Target, the transcription antitermination protein NusB from Neisseriales: MKTARRRSRELAVQAVYQSLINRTAAPEIAKNIREMSDFAKADEELFNKLFFGTQTNAAEYIRQIRPLLDRDEKDLNPIERAVLLTACHELSAMPETPYPVIINEAIEVTKTFGGTDGHKFVNGILDKLAAQIRPDEPKRR
Starting binder, a minibinder of 66 residues: GAEEQLAYLQKTLAELERRGASKELLGFTKSMIPTVQRDIANGVNDPPRLARMTEQLEEAIRREFQ

This is the structural model for those sequences.
Amino acid sequence: MKTARRRSRELAVQAVYQSLINRTAAPEIAKNIREMSDFAKADEELFNKLFFGTQTNAAEYIRQIRPLLDRDEKDLNPIERAVLLTACHELSAMPETPYPVIINEAIEVTKTFGGTDGHKFVNGILDKLAAQIRPDEPKRR
Amino acid sequence: GAEEQLAYLQKTLAELERRGASKELLGFTKSMIPTVQRDIANGVNDPPRLARMTEQLEEAIRREFQ
Repeated sequence: MKTARRRSRELAVQAVYQSLINRTAAPEIAKNIREMSDFAKADEELFNKLFFGTQTNAAEYIRQIRPLLDRDEKDLNPIERAVLLTACHELSAMPETPYPVIINEAIEVTKTFGGTDGHKFVNGILDKLAAQIRPDEPKRR
Repeated sequence: GAEEQLAYLQKTLAELERRGASKELLGFTKSMIPTVQRDIANGVNDPPRLARMTEQLEEAIRREFQ
């Protein structure tokens, strides 16, 4: 069964995706997401932190993600970009969530929206990103 | 710098609350404060990031209140 926190991460990725393909301001995108039927089952506070925090810091996160890509940034799948940005924000700003949890959630969200191998690509990038952002956090289960 | 940006955000948030801004605009504005507080705590000076934050916020305000 899908948890409220998983739903919030999925909705945050959807919101970030919309910001990548449209010029709609972040508050308006958030309003549109909140009107979706599934929003009532999400954690609103987590959604707000993930979406608005990602939007505020996207340029910095892109600068961190870009060197880790094996392709030109413009050729990156928009869903994968949205997942990477959202996860980068959670890694950077939310130390209360262990990085293995953040990575696993990002993989599952990618599977929900993504193509055949998108989750493997996301996993590889996030492993490197977590090492850079949280160098002192050991991997634990 | 970051201290001036924090004061700007706090003042803007108070004004938006007084004007009855949407929950979403208030939430967006509030979300910027922790980023700036972390910059202050870490001695980070990043004027381009602060300028982008201001541009995003002012665009959002303009769209809501036209």

NusB is a bacterial protein that helps RNA polymerase read through termination signals. The site on it is mostly helical, running from Ala26 to Arg63 with Ala93 nearby, plus a short loop at Arg23, Thr24 and Ala25. It mixes small and greasy surface (Ala26, Pro27, Phe52, Ala59) with charge: Arg34 and Lys31 are positive, Glu44 and Glu60 negative.

The starting binder meets this site with its second and third helices. On helix 2, Lys23 forms a salt bridge with the target's Glu44, Glu24 forms one with Arg34, and Phe28 rests on Ala26, Pro27 and Phe52. On helix 3, Arg52 and Met53 lie against Ala59 and Thr56, Ala60 sits on Pro27, and the side chains of Gln56 and Arg63 hydrogen-bond to the target's backbone. All structures and binding outcomes here are computed predictions; none has been measured.

Each mutant is compared with the incumbent, the best design so far, and replaces it only if predicted to bind better.

### Leu25Met/Phe28Trp

Does the binder bind the target better with Leu25Met/Phe28Trp, two swaps on helix 2? No, about the same, by prediction, so the starting design stays the incumbent. Leu25 only grazes the target's Pro27, while Met25 rests against it. Trp28 keeps Phe28's contacts with Ala26, Pro27 and Phe52 and reaches Gln55 and Thr56 too. Both swaps keep the side chains nonpolar, and position 28 stays aromatic, which may be why little changes. The extra reach earns no predicted gain.

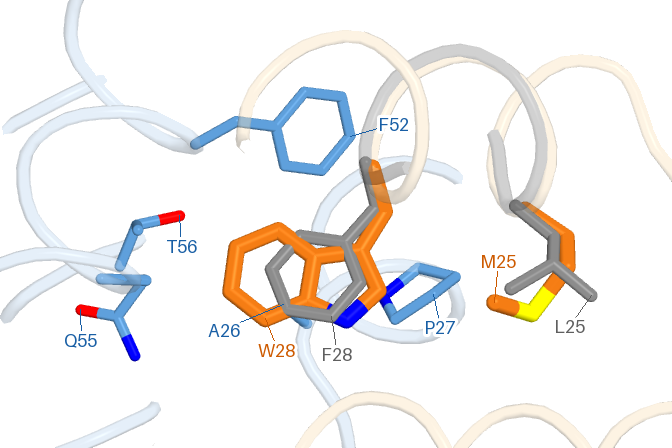
Leu25Met/Phe28Trp, with the old side chains in gray, the new ones in orange and the target's Ala26, Pro27, Phe52, Gln55 and Thr56 in blue. Dashes in these pictures mark polar contacts in a single prediction; the text counts only contacts that most of the models share.

### Leu25Phe/Arg49Leu

Does the Leu25Phe/Arg49Leu mutant show enhanced affinity over the incumbent? No, its predicted affinity is greatly diminished, and the incumbent stays. Before the swaps, Leu25 touches the target lightly, and Arg49, on helix 3, lies near Asn57 and Glu60. Afterward the model finds no dependable placement for the binder, so there are no new contacts to read. Losing Arg49's positive charge beside the acidic Glu60 may contribute, but the bulkier Phe25 arrives at the same time, and the two effects can't be separated.

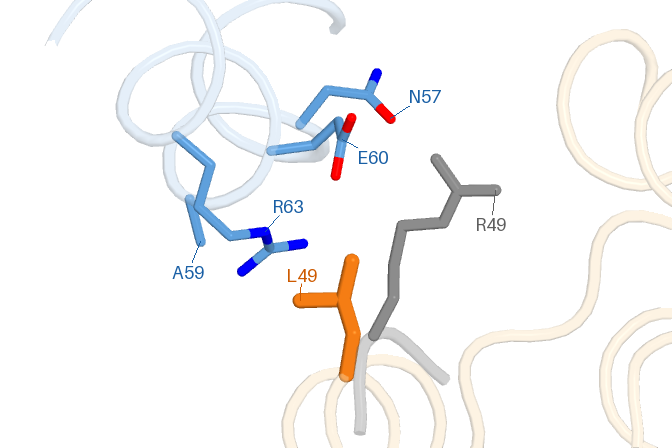
Arg49Leu from the double mutant, laid onto the earlier design's pose near the target's Asn57, Ala59, Glu60 and Arg63.

### Lys23Tyr

Does Lys23Tyr improve binding to the target? No, it is predicted to make binding far worse, and the incumbent stays. Lys23, near the start of helix 2, pairs with the target's Glu44 while lying along Arg34, a neighbor of like charge. With tyrosine there, the predicted complex loses its definition. Tyrosine is neutral and cannot replace the salt bridge to Glu44, which is a likely reason for the loss. This is a single swap, so the outcome belongs to position 23 alone.

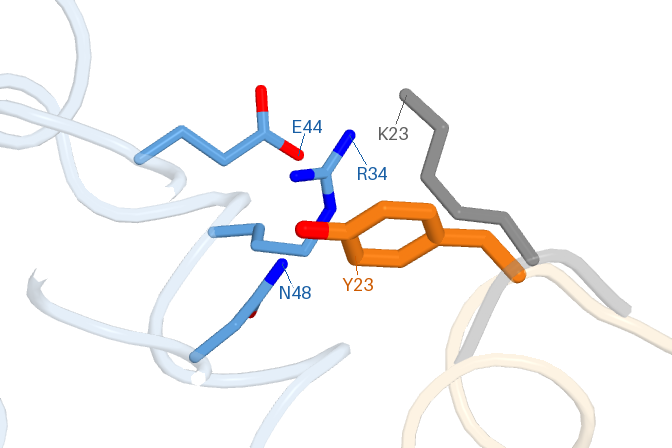
Lys23Tyr, laid onto the earlier design's pose beside the target's Arg34, Glu44 and Asn48.

### Gly27Asp

Is Gly27Asp likely to be harmful to binding? No, it is likely beneficial: the mutant is predicted to bind better and becomes the new incumbent. Gly27 has no side chain and merely brushes the target's Phe52. Asp27 forms a salt bridge with Arg34, hydrogen-bonds to Asn48, and lies against Asn48 and Phe52. It also comes near Glu44, a like charge that should count against it. The inference is that the new attraction to Arg34 and the polar link to Asn48 outweigh that repulsion.

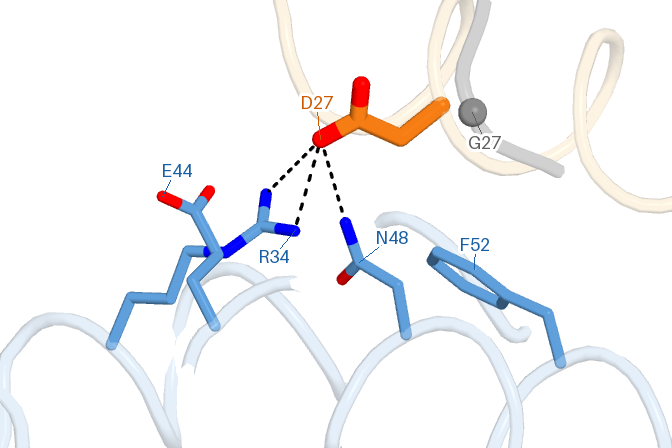
Gly27Asp among the target's Arg34, Glu44, Asn48 and Phe52.

### Ser31Val

Is Ser31Val deleterious to binding of the target? No, it is predicted to be neutral, and the Asp27 design remains the incumbent. Ser31, one helical turn after Asp27, rests on the target's Phe52. Val31 keeps that contact and adds one with Asn48. Valine is greasier than serine and only a little larger, so it plausibly suits Phe52 without disturbing its surroundings, but the added contact brings no clear predicted benefit.

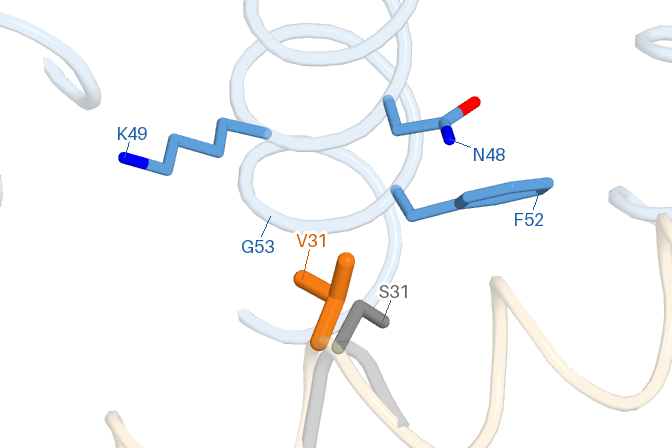
Ser31Val near the target's Asn48, Lys49, Phe52 and Gly53.

### Ser31Phe

Does the binder bind the target better with Ser31Phe? No, far worse, according to the prediction, and the incumbent keeps Ser31. Phe31 touches more of the target than serine does, reaching Asn48 and Lys49 as well as Phe52, and the binder's Thr35 now meets Thr56. In exchange, Asp27 loses its packing against Asn48. A likely reading is that the large ring crowds a place that accepts a small side chain. More contact is not the same as better predicted binding.

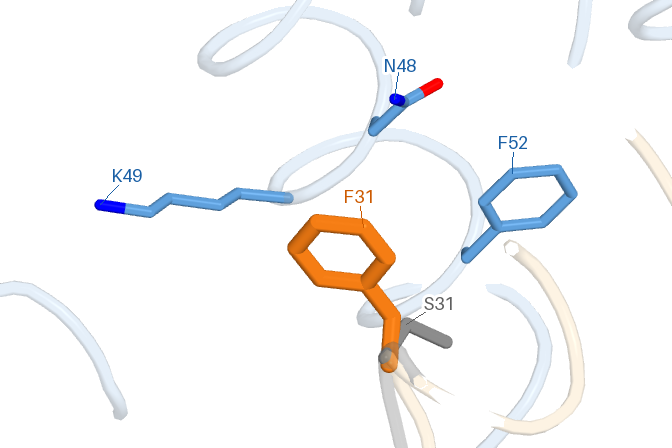
Ser31Phe against the target's Asn48, Lys49 and Phe52.

### Ala60Phe

Does the Ala60Phe mutant show enhanced affinity over the incumbent? No, the predicted affinity is severely diminished, and the incumbent stays. Ala60, on helix 3, sits directly against the target's Pro27. Once phenylalanine takes its place, the model no longer gives a trustworthy arrangement of the two proteins. Size is the probable cause: a small methyl group gives way to a full aromatic ring where the helix already lies close to the target.

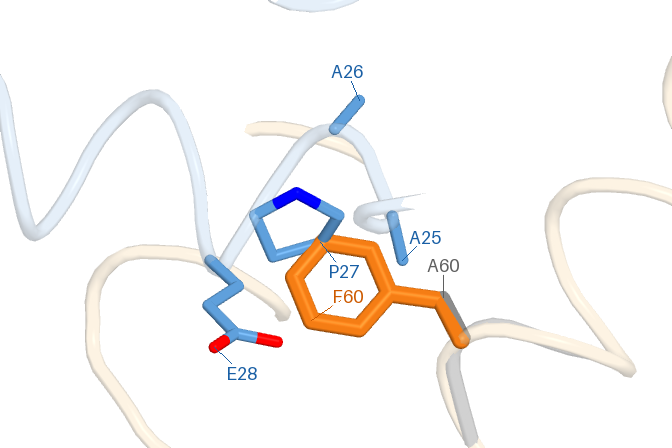
Ala60Phe, laid onto the earlier design's pose near the target's Ala25, Ala26, Pro27 and Glu28.

### Ser31Val/Pro48Glu

Does Ser31Val/Pro48Glu improve binding to the target? No, it's roughly neutral in the prediction, so the incumbent still has Ser31 and Pro48. Val31 again touches the target's Asn48 and Phe52, as it does when swapped alone. Position 48, on helix 3, has no lasting contact with the target as proline or as glutamate. With one side chain making a modest change and the other facing no partner, a flat result is unsurprising.

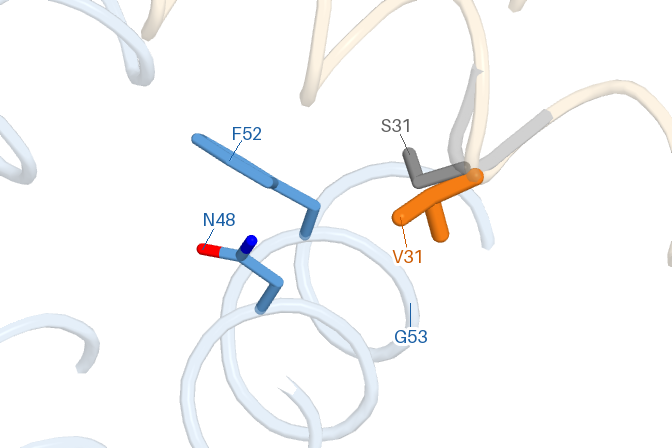
Ser31Val from the double mutant, near the target's Asn48, Phe52 and Gly53.

### Ser31Val/Pro34Asp

Is Ser31Val/Pro34Asp likely to be harmful to binding? No, the pair is likely beneficial: predicted binding improves, and this mutant becomes the new incumbent. Val31 rests on the target's Phe52, as Ser31 does. Position 34 makes no lasting contact before or after, while the binder's Leu25 now settles against Pro27. Ser31Val alone is neutral in this same background, so the gain points toward Pro34Asp or the combination. Proline generally fits poorly inside a helix, so aspartate may help helix 2 hold its shape, though the contacts cannot confirm it.

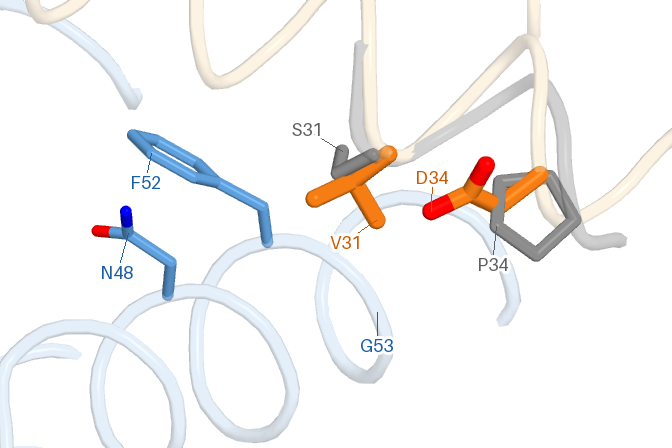
Ser31Val/Pro34Asp near the target's Asn48, Phe52 and Gly53.

### Val31Ile/Gln56Phe

Is Val31Ile/Gln56Phe deleterious to binding of the target? Yes, strongly deleterious by prediction, and the incumbent keeps Val31 and Gln56. Ile31 spreads onto the target's Asn48 and Lys49 as well as Phe52. On helix 3, Gln56 gives up its side-chain hydrogen bond to the backbone of Gln55, and Phe56 barely meets that residue. Phenylalanine's side chain cannot hydrogen-bond in that way, which may explain part of the loss, but the larger Ile31 could share the blame.

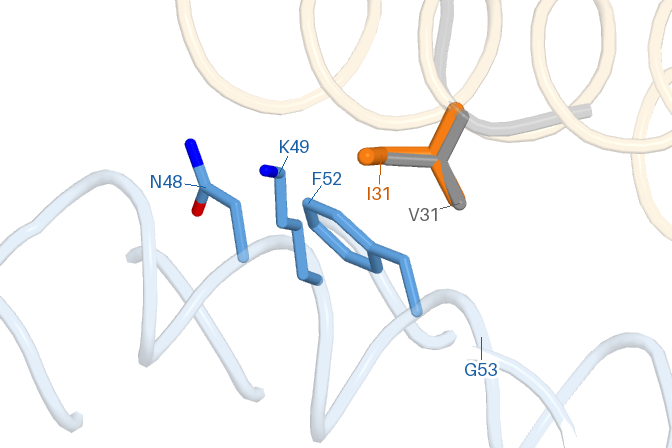
Val31Ile from the double mutant, near the target's Asn48, Lys49, Phe52 and Gly53.

### Arg63Lys/Glu64Asp

Does the binder bind the target better with Arg63Lys/Glu64Asp? No, the two are predicted to bind about equally well, and the incumbent stays. Arg63, near the end of helix 3, hydrogen-bonds to the backbone of the target's Arg23, and Lys63 does the same. Position 64 has no lasting contact with either side chain. Both swaps preserve charge, and the one link to the target survives, which fits the flat outcome.

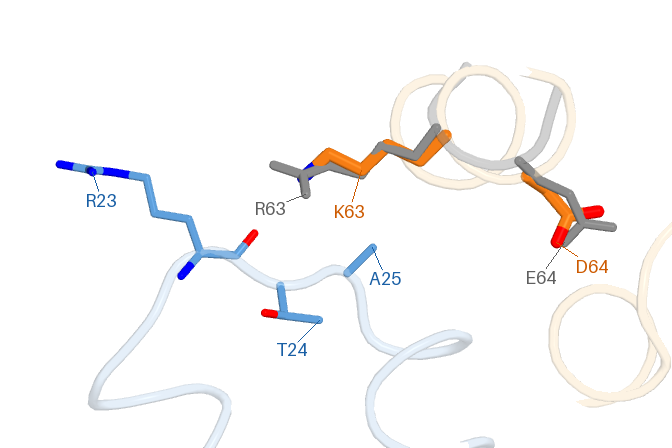
Arg63Lys/Glu64Asp beside the target's Arg23, Thr24 and Ala25.

### Glu17Lys/Thr35Asn

Does the Glu17Lys/Thr35Asn mutant show enhanced affinity over the incumbent? No, its predicted affinity is comparable, and the incumbent stays. Position 17, on helix 1, is away from the target, so even a reversal of charge there changes no contact. On helix 2, Thr35 rests on the target's Thr56, whereas Asn35 only skims Gly53, Asn57 and His89. Val31 gains a contact with Asn48. The likely inference is that this part of the surface tolerates either small polar side chain.

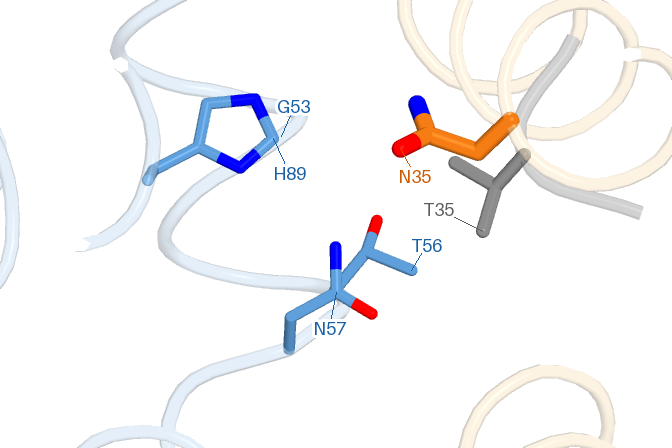
Thr35Asn from the double mutant, near the target's Gly53, Thr56, Asn57 and His89.

### Met32Tyr/Gln56Leu

Does Met32Tyr/Gln56Leu improve binding to the target? No, it is predicted to make binding worse, and the incumbent stays. Tyr32 rests on the target's Thr56, and Leu56 lies against Gln55 and Thr56, but the hydrogen bond from Gln56 to the backbone of Gln55 is gone. Elsewhere, Asp27 loses its contact with Phe52 and Arg52 its contact with Ala59. Leucine cannot replace glutamine's polar link, a plausible cost, though Met32Tyr may contribute too.

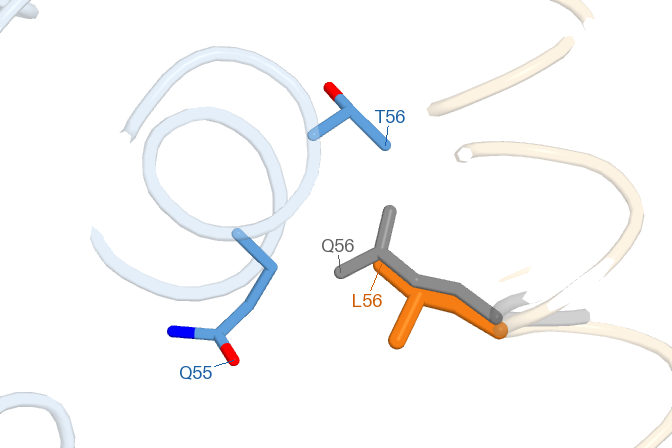
Gln56Leu from the double mutant, near the target's Gln55 and Thr56.

### Arg38Tyr/Ala60Ser

Is Arg38Tyr/Ala60Ser likely to be harmful to binding? Yes, likely very harmful, and the incumbent stays. Ser60 still rests on the target's Pro27, just as Ala60 does. At the far end of helix 2, Arg38 lightly touches Ala93, and Tyr38 shifts to an equally light touch on Ser92. These small differences don't account for so large a predicted loss, and the pair leaves open which swap causes it.

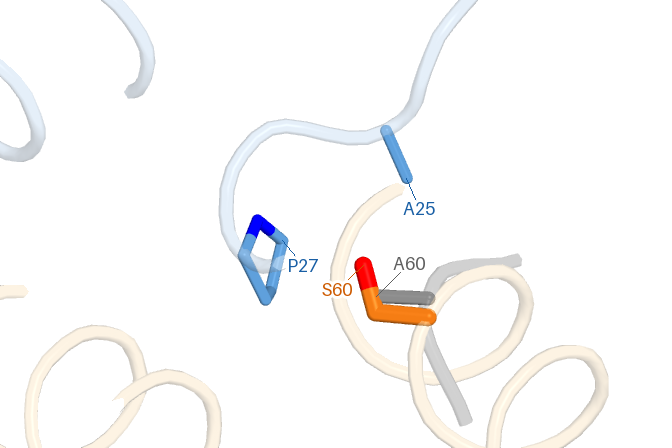
Ala60Ser from the double mutant, near the target's Ala25 and Pro27.

### Arg38Ile/Met53Leu

Is Arg38Ile/Met53Leu deleterious to binding of the target? Yes, severely so in the prediction, and the incumbent stays. Leu53 keeps Met53's contact with the target's Thr56, while Ile38 loses the slight touch on Ala93. Replacing Arg38 is common to this mutant and the previous one, so its positive charge may matter, but neither mutant tests that position alone. The contacts again look too modest to explain the size of the drop.

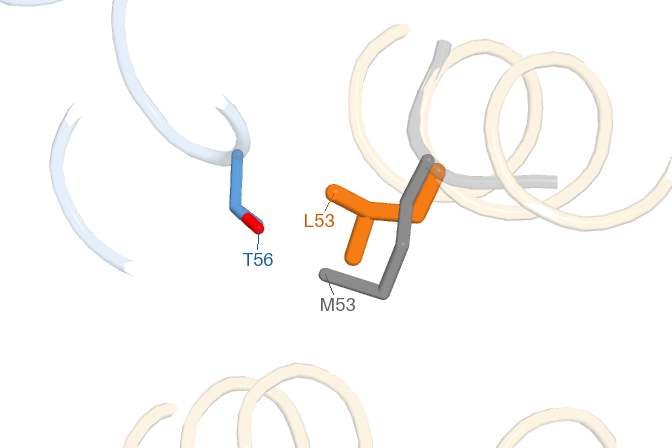
Met53Leu from the double mutant, against the target's Thr56.

### Phe28Tyr/Arg52Leu

Does the binder bind the target better with Phe28Tyr/Arg52Leu? No, predicted binding is about the same, and the incumbent stays. Tyr28 holds the same contacts as Phe28, with the target's Ala26, Pro27 and Phe52. On helix 3, Arg52 rests on Ala59, and Leu52 touches it only faintly. Keeping an aromatic ring at position 28 probably preserves the main contact, and the weaker one at 52 carries no clear predicted penalty here.

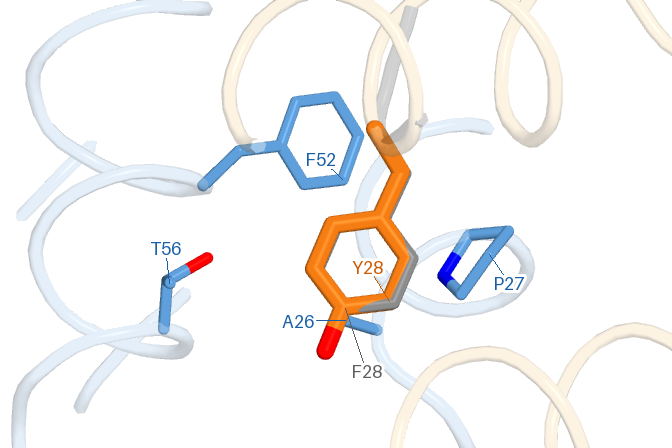
Phe28Tyr from the double mutant, against the target's Ala26, Pro27, Phe52 and Thr56.

### Pro48Glu/Arg49Lys

Does the Pro48Glu/Arg49Lys mutant show enhanced affinity over the incumbent? Yes, its predicted affinity is enhanced, and it becomes the new incumbent. Arg49 hydrogen-bonds to the target's Asn57. Lys49 keeps that bond and also lies against Glu60, an acidic residue that suits its positive charge. Glu48 has no lasting contact with the target, as before. The visible change is at 49, but the swaps come together, so the credit stays shared.

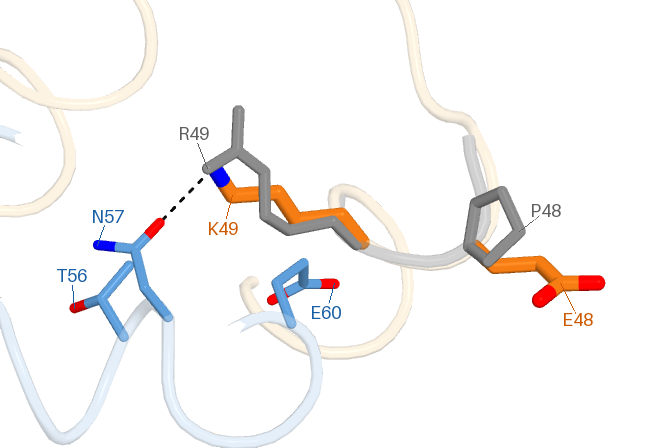
Pro48Glu/Arg49Lys near the target's Thr56, Asn57 and Glu60.

### Leu25Ile/Phe28Lys

Does Leu25Ile/Phe28Lys improve binding to the target? No, it is predicted to make binding far worse, and the incumbent stays. Leu25 rests on the target's Pro27, and Phe28 covers Ala26, Pro27 and Phe52. With both replaced, the model cannot place the binder reliably. Lysine puts a charge where an aromatic ring met greasy surface, a likely cause, although Leu25Ile is not tested separately.

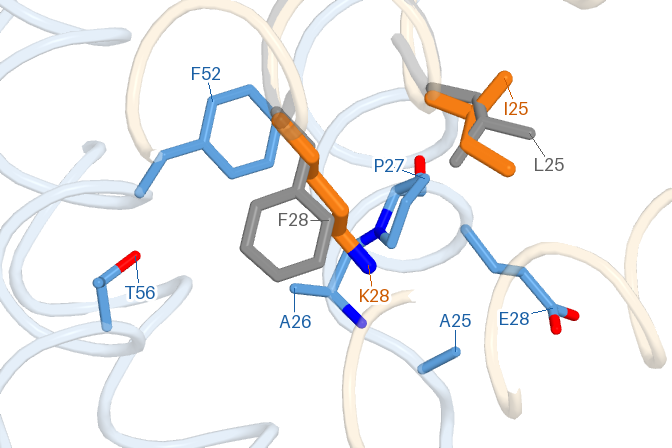
Leu25Ile/Phe28Lys, laid onto the earlier design's pose near the target's Ala25, Ala26, Pro27, Glu28, Phe52 and Thr56.

The best design overall is therefore the Pro48Glu/Arg49Lys mutant, which also carries Gly27Asp, Ser31Val and Pro34Asp. It is predicted to bind far better than the starting design.

Final binder: GAEEQLAYLQKTLAELERRGASKELLDFTKVMIDTVQRDIANGVNDPEKLARMTEQLEEAIRREFQ

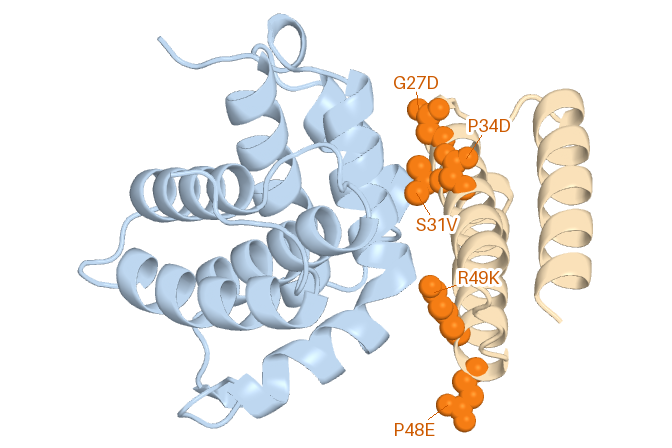
The whole final complex, with the target in pale blue, the binder in pale orange and the side chains that differ from the start as orange spheres.

### What this target wants from a binder

The predictions favor a helix 2 that matches the target's charges. They favor lysine at 23, facing Glu44, and an acid at 27, facing Arg34 and Asn48. Glu24, never varied here, also pairs with Arg34. Position 28 favors an aromatic ring over Ala26, Pro27 and Phe52: phenylalanine, tyrosine and tryptophan all appear acceptable, while lysine belongs to a pair predicted to be far worse. Position 31 favors a small side chain such as serine or valine; phenylalanine is strongly disfavored, and isoleucine is suspect.

On helix 3, the predictions favor a positive charge at 49, near Asn57 and Glu60, and glutamine at 56, whose link to the target's backbone is lost in both of its replacements, each tested only alongside another swap. Position 60 favors alanine against Pro27; phenylalanine is far too disruptive, and serine is unresolved. Arginine at 38 looks worth keeping, though its evidence comes only from pairs. Away from direct contact, aspartate at 34 may help, but it has not been isolated.

What to avoid, on these predictions, is bulk where the helices lie close to the target, the loss of a charge that has a partner, and the assumption that more contact means tighter binding.